Reading antibody edits against endodeoxyribonuclease RusA

The target is endodeoxyribonuclease RusA: MKIVLNGVPPSLNRFAGRKNTWKYRDAKKQWSDAVYMACMAQRPYETLEKAMVRIDYYFPDRRRRDADNYAGKFLHDGLAHAKVIQDDDFAHLCTAVHGHVDRDNPRTEITVMRMVQE

The starting antibody Fv, numbered sequentially along each chain: VH: EVQLVESGGGLVQPGRSLRLSCTASGFTFRKSFMSWVRQAPGKGLEWVAEILGSYPDVHTEYAESVKGRFTISRDDSKSIVYLQMNSLRTEDTALYYCTRRDFFYVPDTYGFYFAMGVWGKGTTVTVSS VL: DIQMTQSPSSVSASVGDRVTITCRASQSISSYLNWYQQKPGKAPKLLIYAASTLQSGVPSRFSGSGSGTDFTLTISSLQPEDFASYFCQQLSLGSSTFGGGTKVEME

Modelled complex:
């Protein structure tokens, strides 16, 4: 399964400190819902008990971005909500995140694959 | 051109059933997030139901006022959304709109938001003795 | 359930006036608020989404502001085509509530 969303999520470091907790919850919900919608548009699919998830971010510029701030938490939540994956913990999910630059078409690509070793 | 055309409205007695149809054109229907919204005469807008996905696994939700009585469904081969309305009550009297829910990315906030960007003209349902 | 309280229920105004409509949510809805215009006998039309983002083709005299529970729609200089009813809406997955509406009519 492959999902493409316009744009890229905010860096997690924008939510440092307690006074930013509501902004974090808003961002989490927005991106989780976007992933949920994109998955639902591709039904039917089976729920994967164990999955490999690859995330490719295509940023609109070449600014320095630390990978730790783009770990994909919001996207994993959406995949679990849509029942593409059973859960987003280490027992159910292996994930990889890659950064790219595409000024003309900034986007987030999510590829979900069944793990063949059970 | 993106269009939504509702049909199937009419006059019915309380306790009876009616099926509304919404025919869509000008966009990829099977990927669309569709809703029904109603407006009683001289009143505001009330969301009724929503549907996303393809059978057998669809997302559906209903307003509490219609849950158990109304069923939203879709036929992707015909690009039609249905609203089956059972056990109709006088308070179900309204103009029924079919809507497409759009999902917008807002770059300034790095966020996604829902809005009902496409509306049909509506079909009138009157429930009266 | 989230309730949306919209005020005023009606306003009489003249062309050129500044019109302000408010909408209050019973609990925080962040910026998940939309504004719609409805002319008599017509379907609603989306004006503003995400509390403050104008839909394509909407004149710049319309603006939206607010987040959390309190939201405002402003028409900076009322035009003849702006006499209509206006509705706010909270919209998320599985949840949608409209405000009661505001009728903007000619004085």
């Amino acid at each position: 399964m492959k999902i493409v969303l316009n744009g890229v999520p905010p860096s997690l470091n924008r939510f440092a400190g307690r006074k930013n907790t509501w902004k974090y919850r808003d961002a989490k919900k927005q991106w989780s819902d976007a992933v949920y919608m994109a998955c639902m548009a591709q039904r039917p699919y089976e729920t994967l008990e164990k999955a490999m998830v690859r995330i490719d971010y295509y940023f609109p510029d070449r600014r320095r971005r630390d990978a730790d701030n783009y770990a994909g938490k919001f996207l994993h939540d959406g995949l679990a909500h849509a029942k593409v994956i059973q859960d987003d913990d280490f027992a159910h999910l292996c994930t990889a995140v890659h950064g790219h630059v595409d000024r003309d078409n900034p986007r987030t690509e999510i590829t979900v694959m069944r793990m063949v070793q059970e | 051109e993106v269009q939504l055309v509702e049909s199937g409205g009419g006059l019915v007695q309380p306790g009876r059933s009616l099926r509304l149809s919404c025919t869509a054109s000008g966009f990829t229907f099977r990927k669309s997030f569709m809703s029904w919204v109603r407006q009683a005469p001289g009143k505001g807008l009330e969301w009724v139901a929503e549907i996303l996905g393809s059978y057998p696994d669809v997302h559906t939700e209903y307003a509490e006022s219609v849950k158990g009585r109304f069923t939203i469904s879709r036929d992707d081969s015909k690009s039609i959304v249905y609203l089956q309305m059972n056990s109709l009550r006088t308070e179900d009297t309204a103009l029924y709109y079919c809507t497409r829910r759009d999902f917008f990315y807002v770059p300034d906030t790095y966020g996604f938001y829902f809005a009902m960007g496409v509306w049909g003209k509506g079909t009138t349902v009157t429930v009266s003795s | 359930d989230i309730q949306m309280t919209q005020s005023p229920s009606s306003v009489s105004a003249s062309v050129g006036d500044r019109v302000t409509i408010t909408c209050r949510a019973s609990q925080s809805i962040s910026s998940y608020l939309n504004w719609y215009q409805q002319k008599p006998g017509k379907a609603p039309k989306l004006l503003i989404y995400a509390a403050s983002t104008l839909q394509s083709g909407v004149p710049s005299r319309f603006s939206g502001s607010g987040s959390g529970t309190d939201f405002t729609l402003t028409i900076s200089s009322l035009q003849p085509e702006d006499f209509a009813s206006y509705f706010c809406q909270q919209l998320s997955l599985g949840s949608s509530t409209f405000g009661g509406g505001t009728k903007v009519e000619m004085e």

All structures and binding effects here are computed predictions, and none has been tested by experiment.

What does VL Y32D do to the starting design, where the tyrosine lies against target Q30 and hydrogen-bonds to its backbone? Predicted affinity falls, and the start remains the working design. The variant has no reliable pose, but aspartate is probably too short to replace the ring, and its charge may clash with nearby target D26.

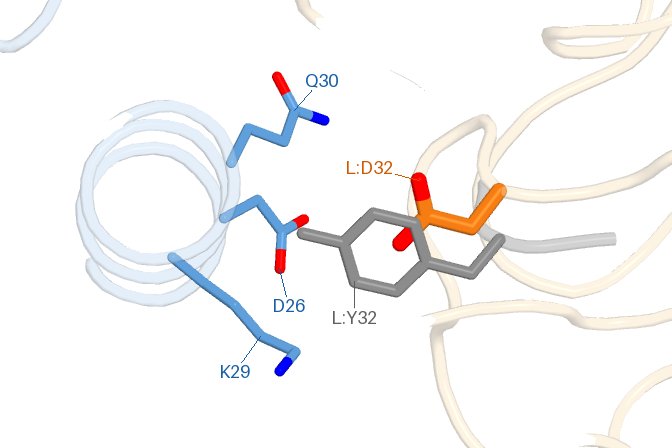
VL Y32D beside target D26, K29 and Q30, with the old side chain gray, the new one orange and target residues blue. Only one of the repeated predictions is pictured each time, with dashes for its possible hydrogen bonds; some don't hold up in repeat predictions, and the text doesn't count them.

VH F112 nestles against target L5, W31 and A34, so how does VH F112L fare? This variant is less likely to bind, by the model. Its contacts are uncertain, but leucine, although still hydrophobic, may cover this patch less fully than a flat ring.

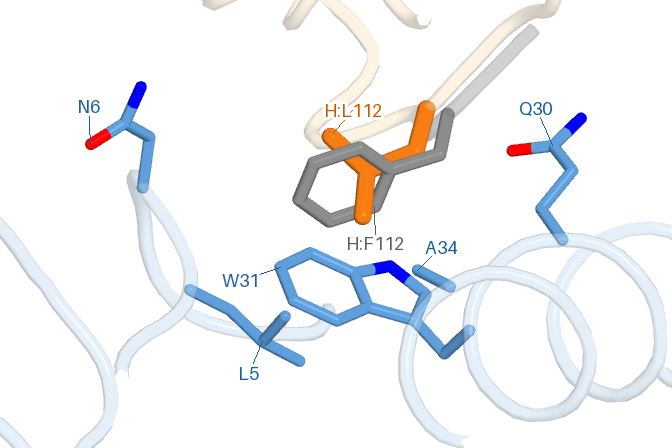
VH F112L with target L5, W31 and A34.

What follows from VH F114R, at a ring touching target D33 and M37? The edit is predicted to impair binding, and no dependable pose emerges. Arginine could in principle pair with the aspartate, but nonpolar contact with the methionine may matter more.

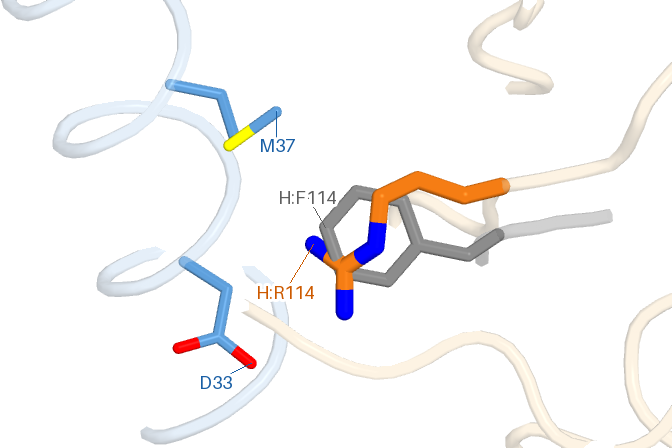
VH F114R with target D33 and M37.

How does VH L52V affect a position that rests on target M37 and M40? It is expected to reduce affinity. The model cannot place the variant with confidence; plausibly valine, one carbon smaller, falls short of the two methionines.

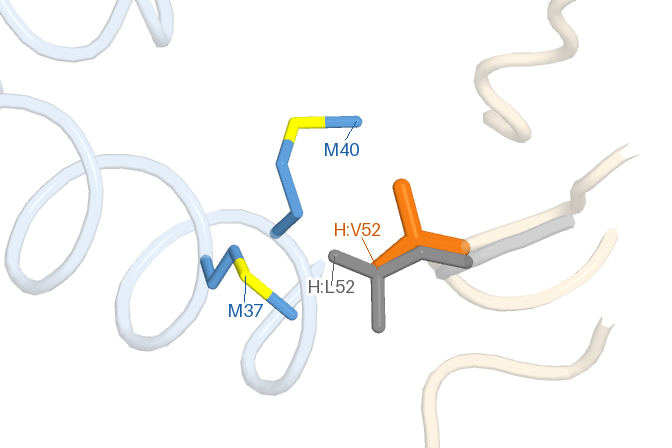
VH L52V with target M37 and M40.

What if VH F33Q, L52K and G111N come together with VL S30T? VH F33 and L52 both touch target M37, the leucine also reaches M40, VH G111 grazes target Q30 and W31, and VL S30 hydrogen-bonds to target D26. The set is predicted to be damaging, and its pose is unresolved. Polar side chains may suit the methionines poorly, though no single edit can be blamed.

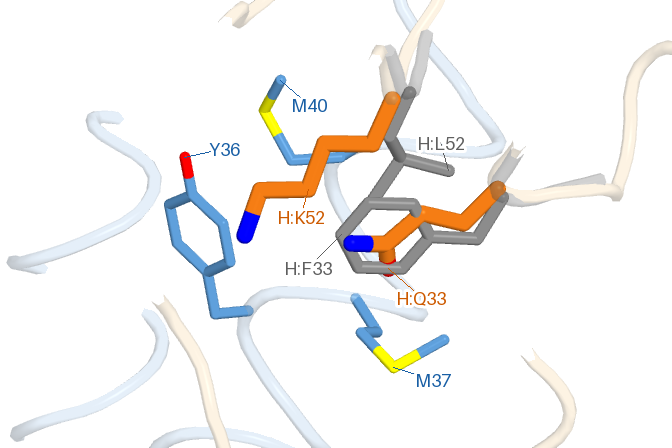
VH L52K and F33Q, overlaid on the working design's pose, with target Y36, M37 and M40.

What about VH G111H alone, where glycine only brushes target Q30 and W31? Predicted affinity drops, with no trustworthy new contacts to inspect. Light contact need not mean spare room: the loop may pass too close for a ring, or need glycine's backbone freedom.

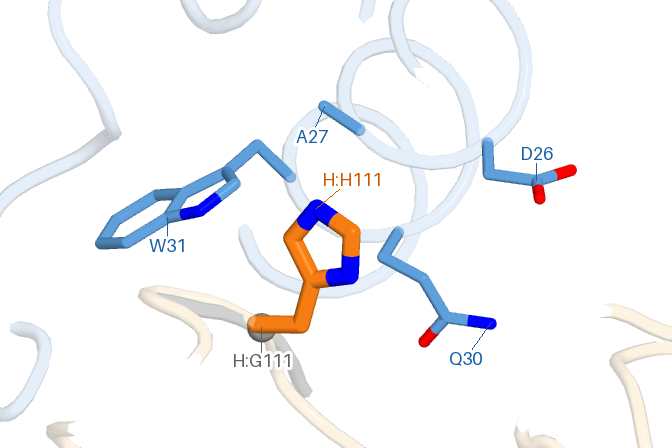
VH G111H with target A27, Q30 and W31.

VH G53 makes only glancing contact with target M40, so what does VH G53W bring? By the model, binding becomes less likely. The pose is uncertain, but the largest side chain could well crowd the target or distort CDR-H2.

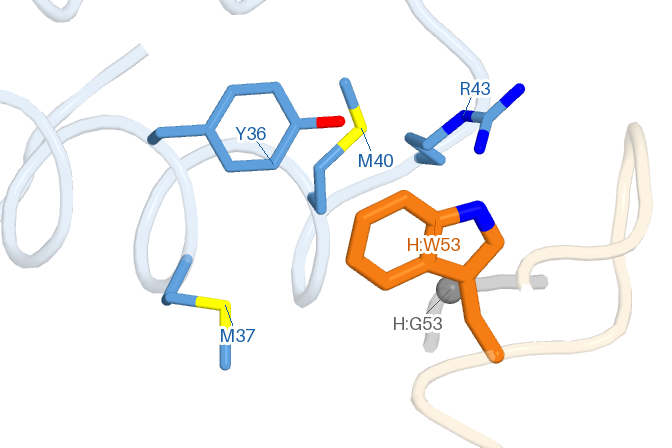
VH G53W with target Y36, M37, M40 and R43.

How does VL Y32S compare with the tyrosine that packs and hydrogen-bonds at target Q30? Serine is predicted to impair binding and yields no convincing pose. Since neutral serine and charged aspartate both lose ground, the missing ring and its reach are the likelier shared cause.

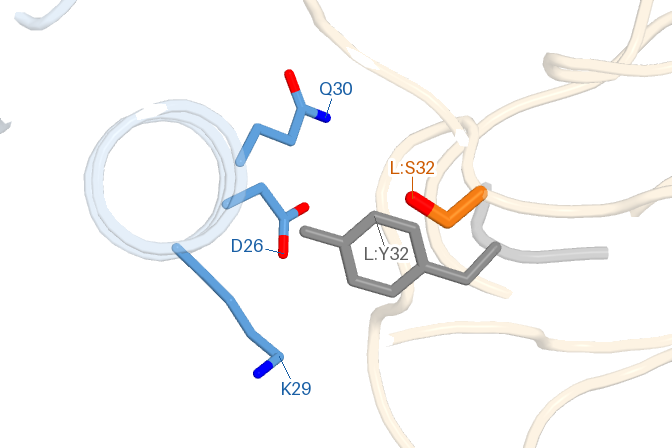
VL Y32S with target D26, K29 and Q30.

What happens when VH G111Y replaces the glycine skimming target Q30 and W31? The edit is expected to reduce affinity. No new contacts can be assigned, but tyrosine echoes histidine, suggesting that this position has little tolerance for bulk.

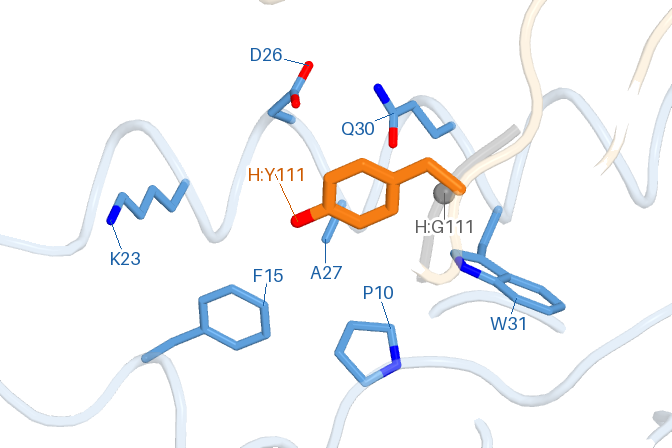
VH G111Y with target F15, A27, Q30 and W31.

How do VH S54N, V58L, Y105H and Y110F perform together? VH S54 and V58 lightly touch target M40, the serine also R43. VH Y105 contacts target N6, G7 and W31 and hydrogen-bonds to the V8 backbone, while VH Y110 covers target V8, P9, P10 and R14 and bonds through its own backbone to W31. Predicted affinity falls, and the placement is unreliable. Altering both well-connected tyrosines is a plausible cause, though neither edit is isolated.

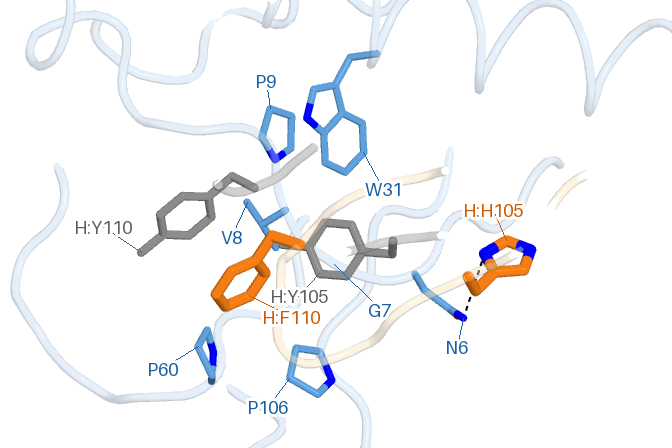
VH Y110F and Y105H with target N6, G7, V8, P9 and W31.

What comes of VH D57Y, V58E, G111V and Y113L? VH D57 meets target R43 through packing and a backbone hydrogen bond, VH Y113 hydrogen-bonds to target Q30, and the other two positions hardly touch the target. This variant is less likely to bind, by the model. Without a firm pose, lost polar contacts cannot be told apart from crowding at VH 111.

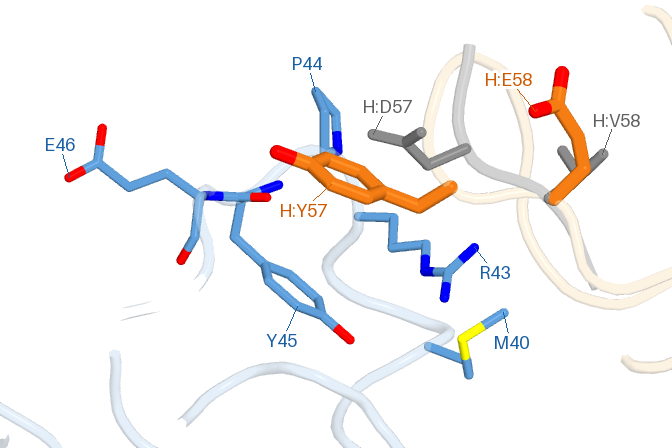
VH D57Y and V58E, overlaid on the working design's pose, with target M40, R43 and P44.

What is the effect of VH D57W, H59V and Y105L with VL Y32N? The original residues hydrogen-bond to target R43, Y36, V8 and Q30, respectively. The combination is predicted to be damaging, and its contacts are undetermined. Valine and leucine side chains cannot form hydrogen bonds, which may explain part of the loss.

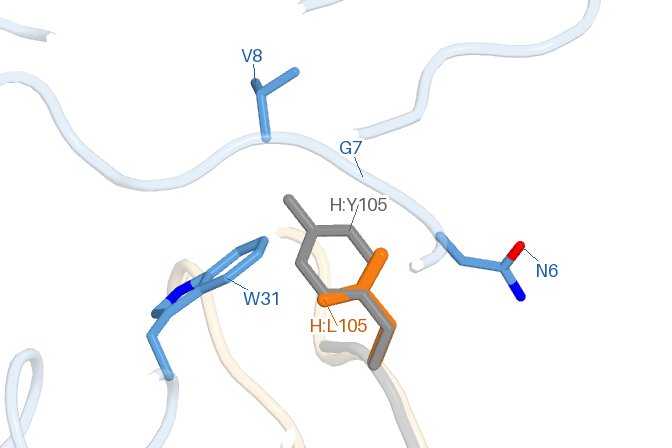
VH Y105L, overlaid on the working design's pose, with target N6, G7, V8 and W31.

Where do VH K31Q, D57E and P107D lead alongside VL S30F? VH K31 leans on target A41, VH D57 meets target R43, VH P107 has no lasting contact, and VL S30 hydrogen-bonds to target D26. Together the edits are expected to reduce affinity. Losing the serine hydroxyl could contribute, but no settled pose is available to explain the result.

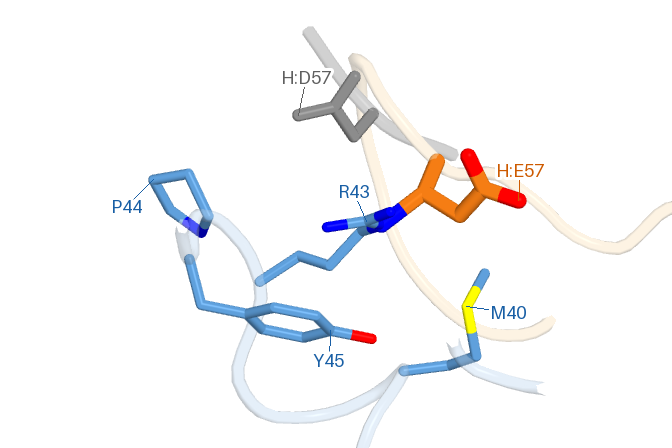
VH D57E with target M40, R43 and P44.

How does the design respond to VH L52F, H59Y, F103V and Y110K? In order, the old residues contact target M37 and M40, Y36, A34 and M37, and the loop around P9 along with R14 and W31. Predicted affinity declines, leaving no credible pose. Lysine near target R14 may be repelled, though any of these edits could contribute.

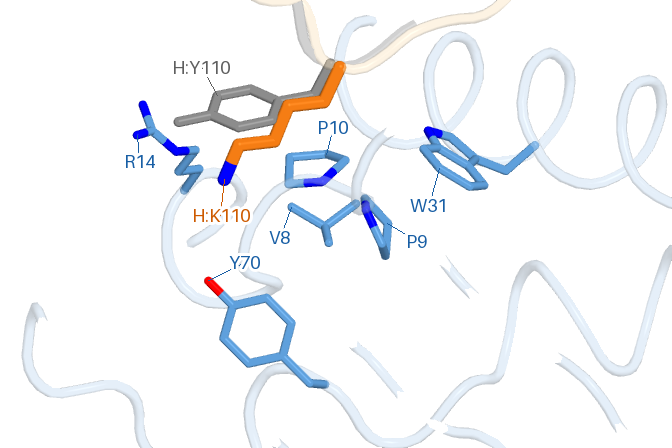
VH Y110K, overlaid on the working design's pose, with target V8, P9, P10 and R14.

What do VH S54P, F103L and G111S do in company with VL S92T? VH F103 sits against target A34 and M37; the others only graze the target, VH S54 at M40 and R43, VH G111 at Q30 and W31, and VL S92 at K29. Predicted affinity rises, and all four edits enter the working design. VH P54 now packs against target R43, VH L103 keeps the ring's partners, VH S111 hydrogen-bonds to target Q30, and VL T92 makes no steady contact. Proline may stiffen its loop and leucine may fit more easily, but the credit cannot be divided.

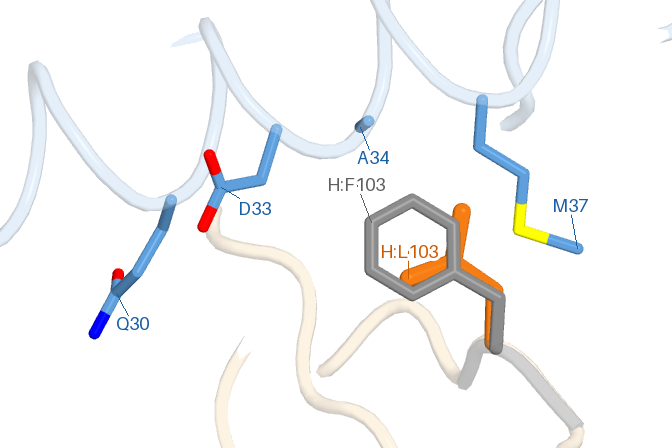
VH F103L with target Q30, D33, A34 and M37.

On this background, what of VH Y105L, D108W and S111Y with VL L93R? VH Y105 lies along target N6 to V8 and W31, VH D108 brushes target R14, VH S111 bonds to target Q30, and VL L93 touches target D33 and Y36. The set is predicted to impair binding severely and is not kept. Its pose is unclear, but VH L105 and Y111 each appear in earlier setbacks, so lost aromatic contact and crowding are reasonable suspects.

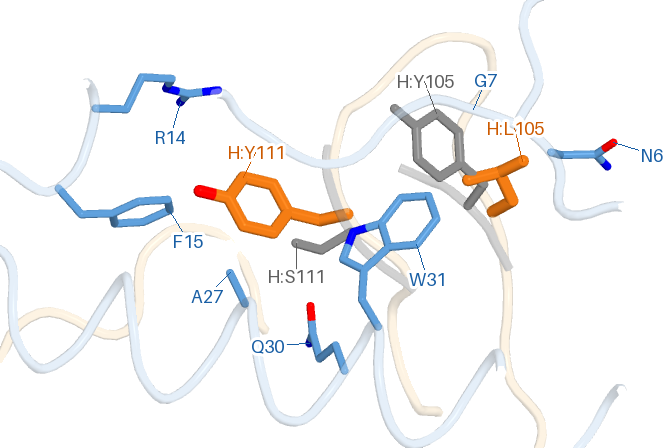
VH S111Y and Y105L with target N6, G7, Q30 and W31.

What happens when VH S111G removes the side chain that touches and hydrogen-bonds to target Q30? The edit is expected to enhance affinity and joins the working design. Glycine itself scarcely meets target Q30 and W31, but the VH F112 backbone now hydrogen-bonds to target Q30, VL Y32 bonds to target D26, and VL T92 reaches target K29. Glycine probably lets the loop settle so that its neighbours gain more than serine supplied.

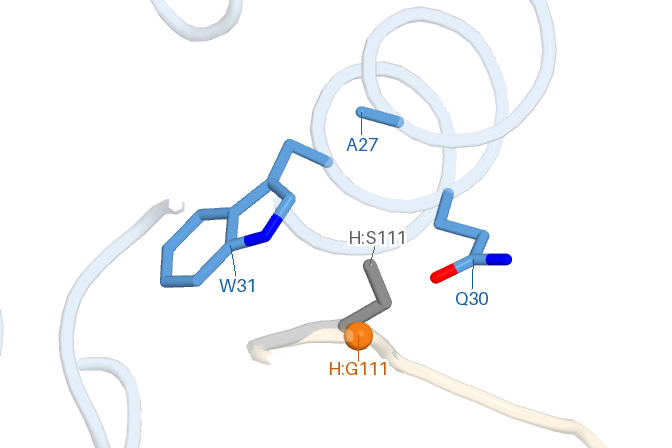
VH S111G with target A27, Q30 and W31.

The best design overall carries VH S54P, VH F103L and VL S92T: VH: EVQLVESGGGLVQPGRSLRLSCTASGFTFRKSFMSWVRQAPGKGLEWVAEILGPYPDVHTEYAESVKGRFTISRDDSKSIVYLQMNSLRTEDTALYYCTRRDLFYVPDTYGFYFAMGVWGKGTTVTVSS VL: DIQMTQSPSSVSASVGDRVTITCRASQSISSYLNWYQQKPGKAPKLLIYAASTLQSGVPSRFSGSGSGTDFTLTISSLQPEDFASYFCQQLTLGSSTFGGGTKVEME

By the model, it is far more likely to bind than the start, although its interface is predicted with only moderate confidence.

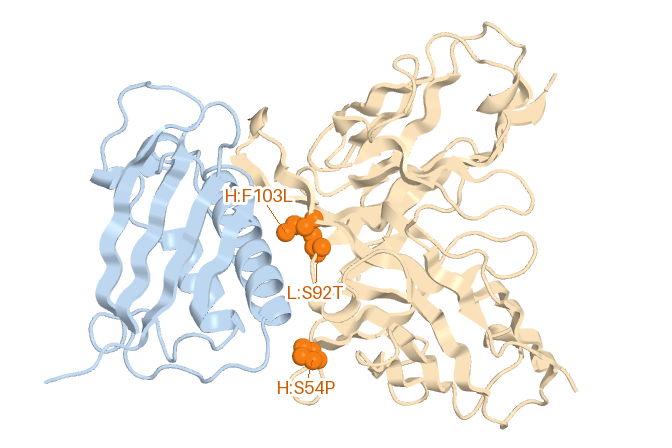
The whole final complex, with the target pale blue, the binder pale orange and side chains that differ from the start as orange spheres.

Against RusA, the predictions favor nonpolar cover for the helical face bearing target A34, M37 and M40, supplied by VH F33, L52, L103 and F114, with VL L93 beside target D33 and Y36. They also favor aromatic side chains around target W31 and the loop from G7 to P10. The evidence is direct for VH F112, while that for VH Y105 and Y110 comes from contacts and combined edits.

Polar contacts flank this core in the model. VL Y32 hydrogen-bonds to target D26 and Q30, with VL S30 also bonding to the aspartate. At the other end, VH R30 and D57 make hydrogen bonds at target R43, where VH P54 packs. That proline, VH L103 and VL T92 are favored as a group.

The predictions argue against shrinking VH L52, VH F112 or VL Y32, putting arginine at VH 114, or placing bulky rings at VH 53 and 111. At VH 111 they favor glycine even over a serine that makes its own hydrogen bond.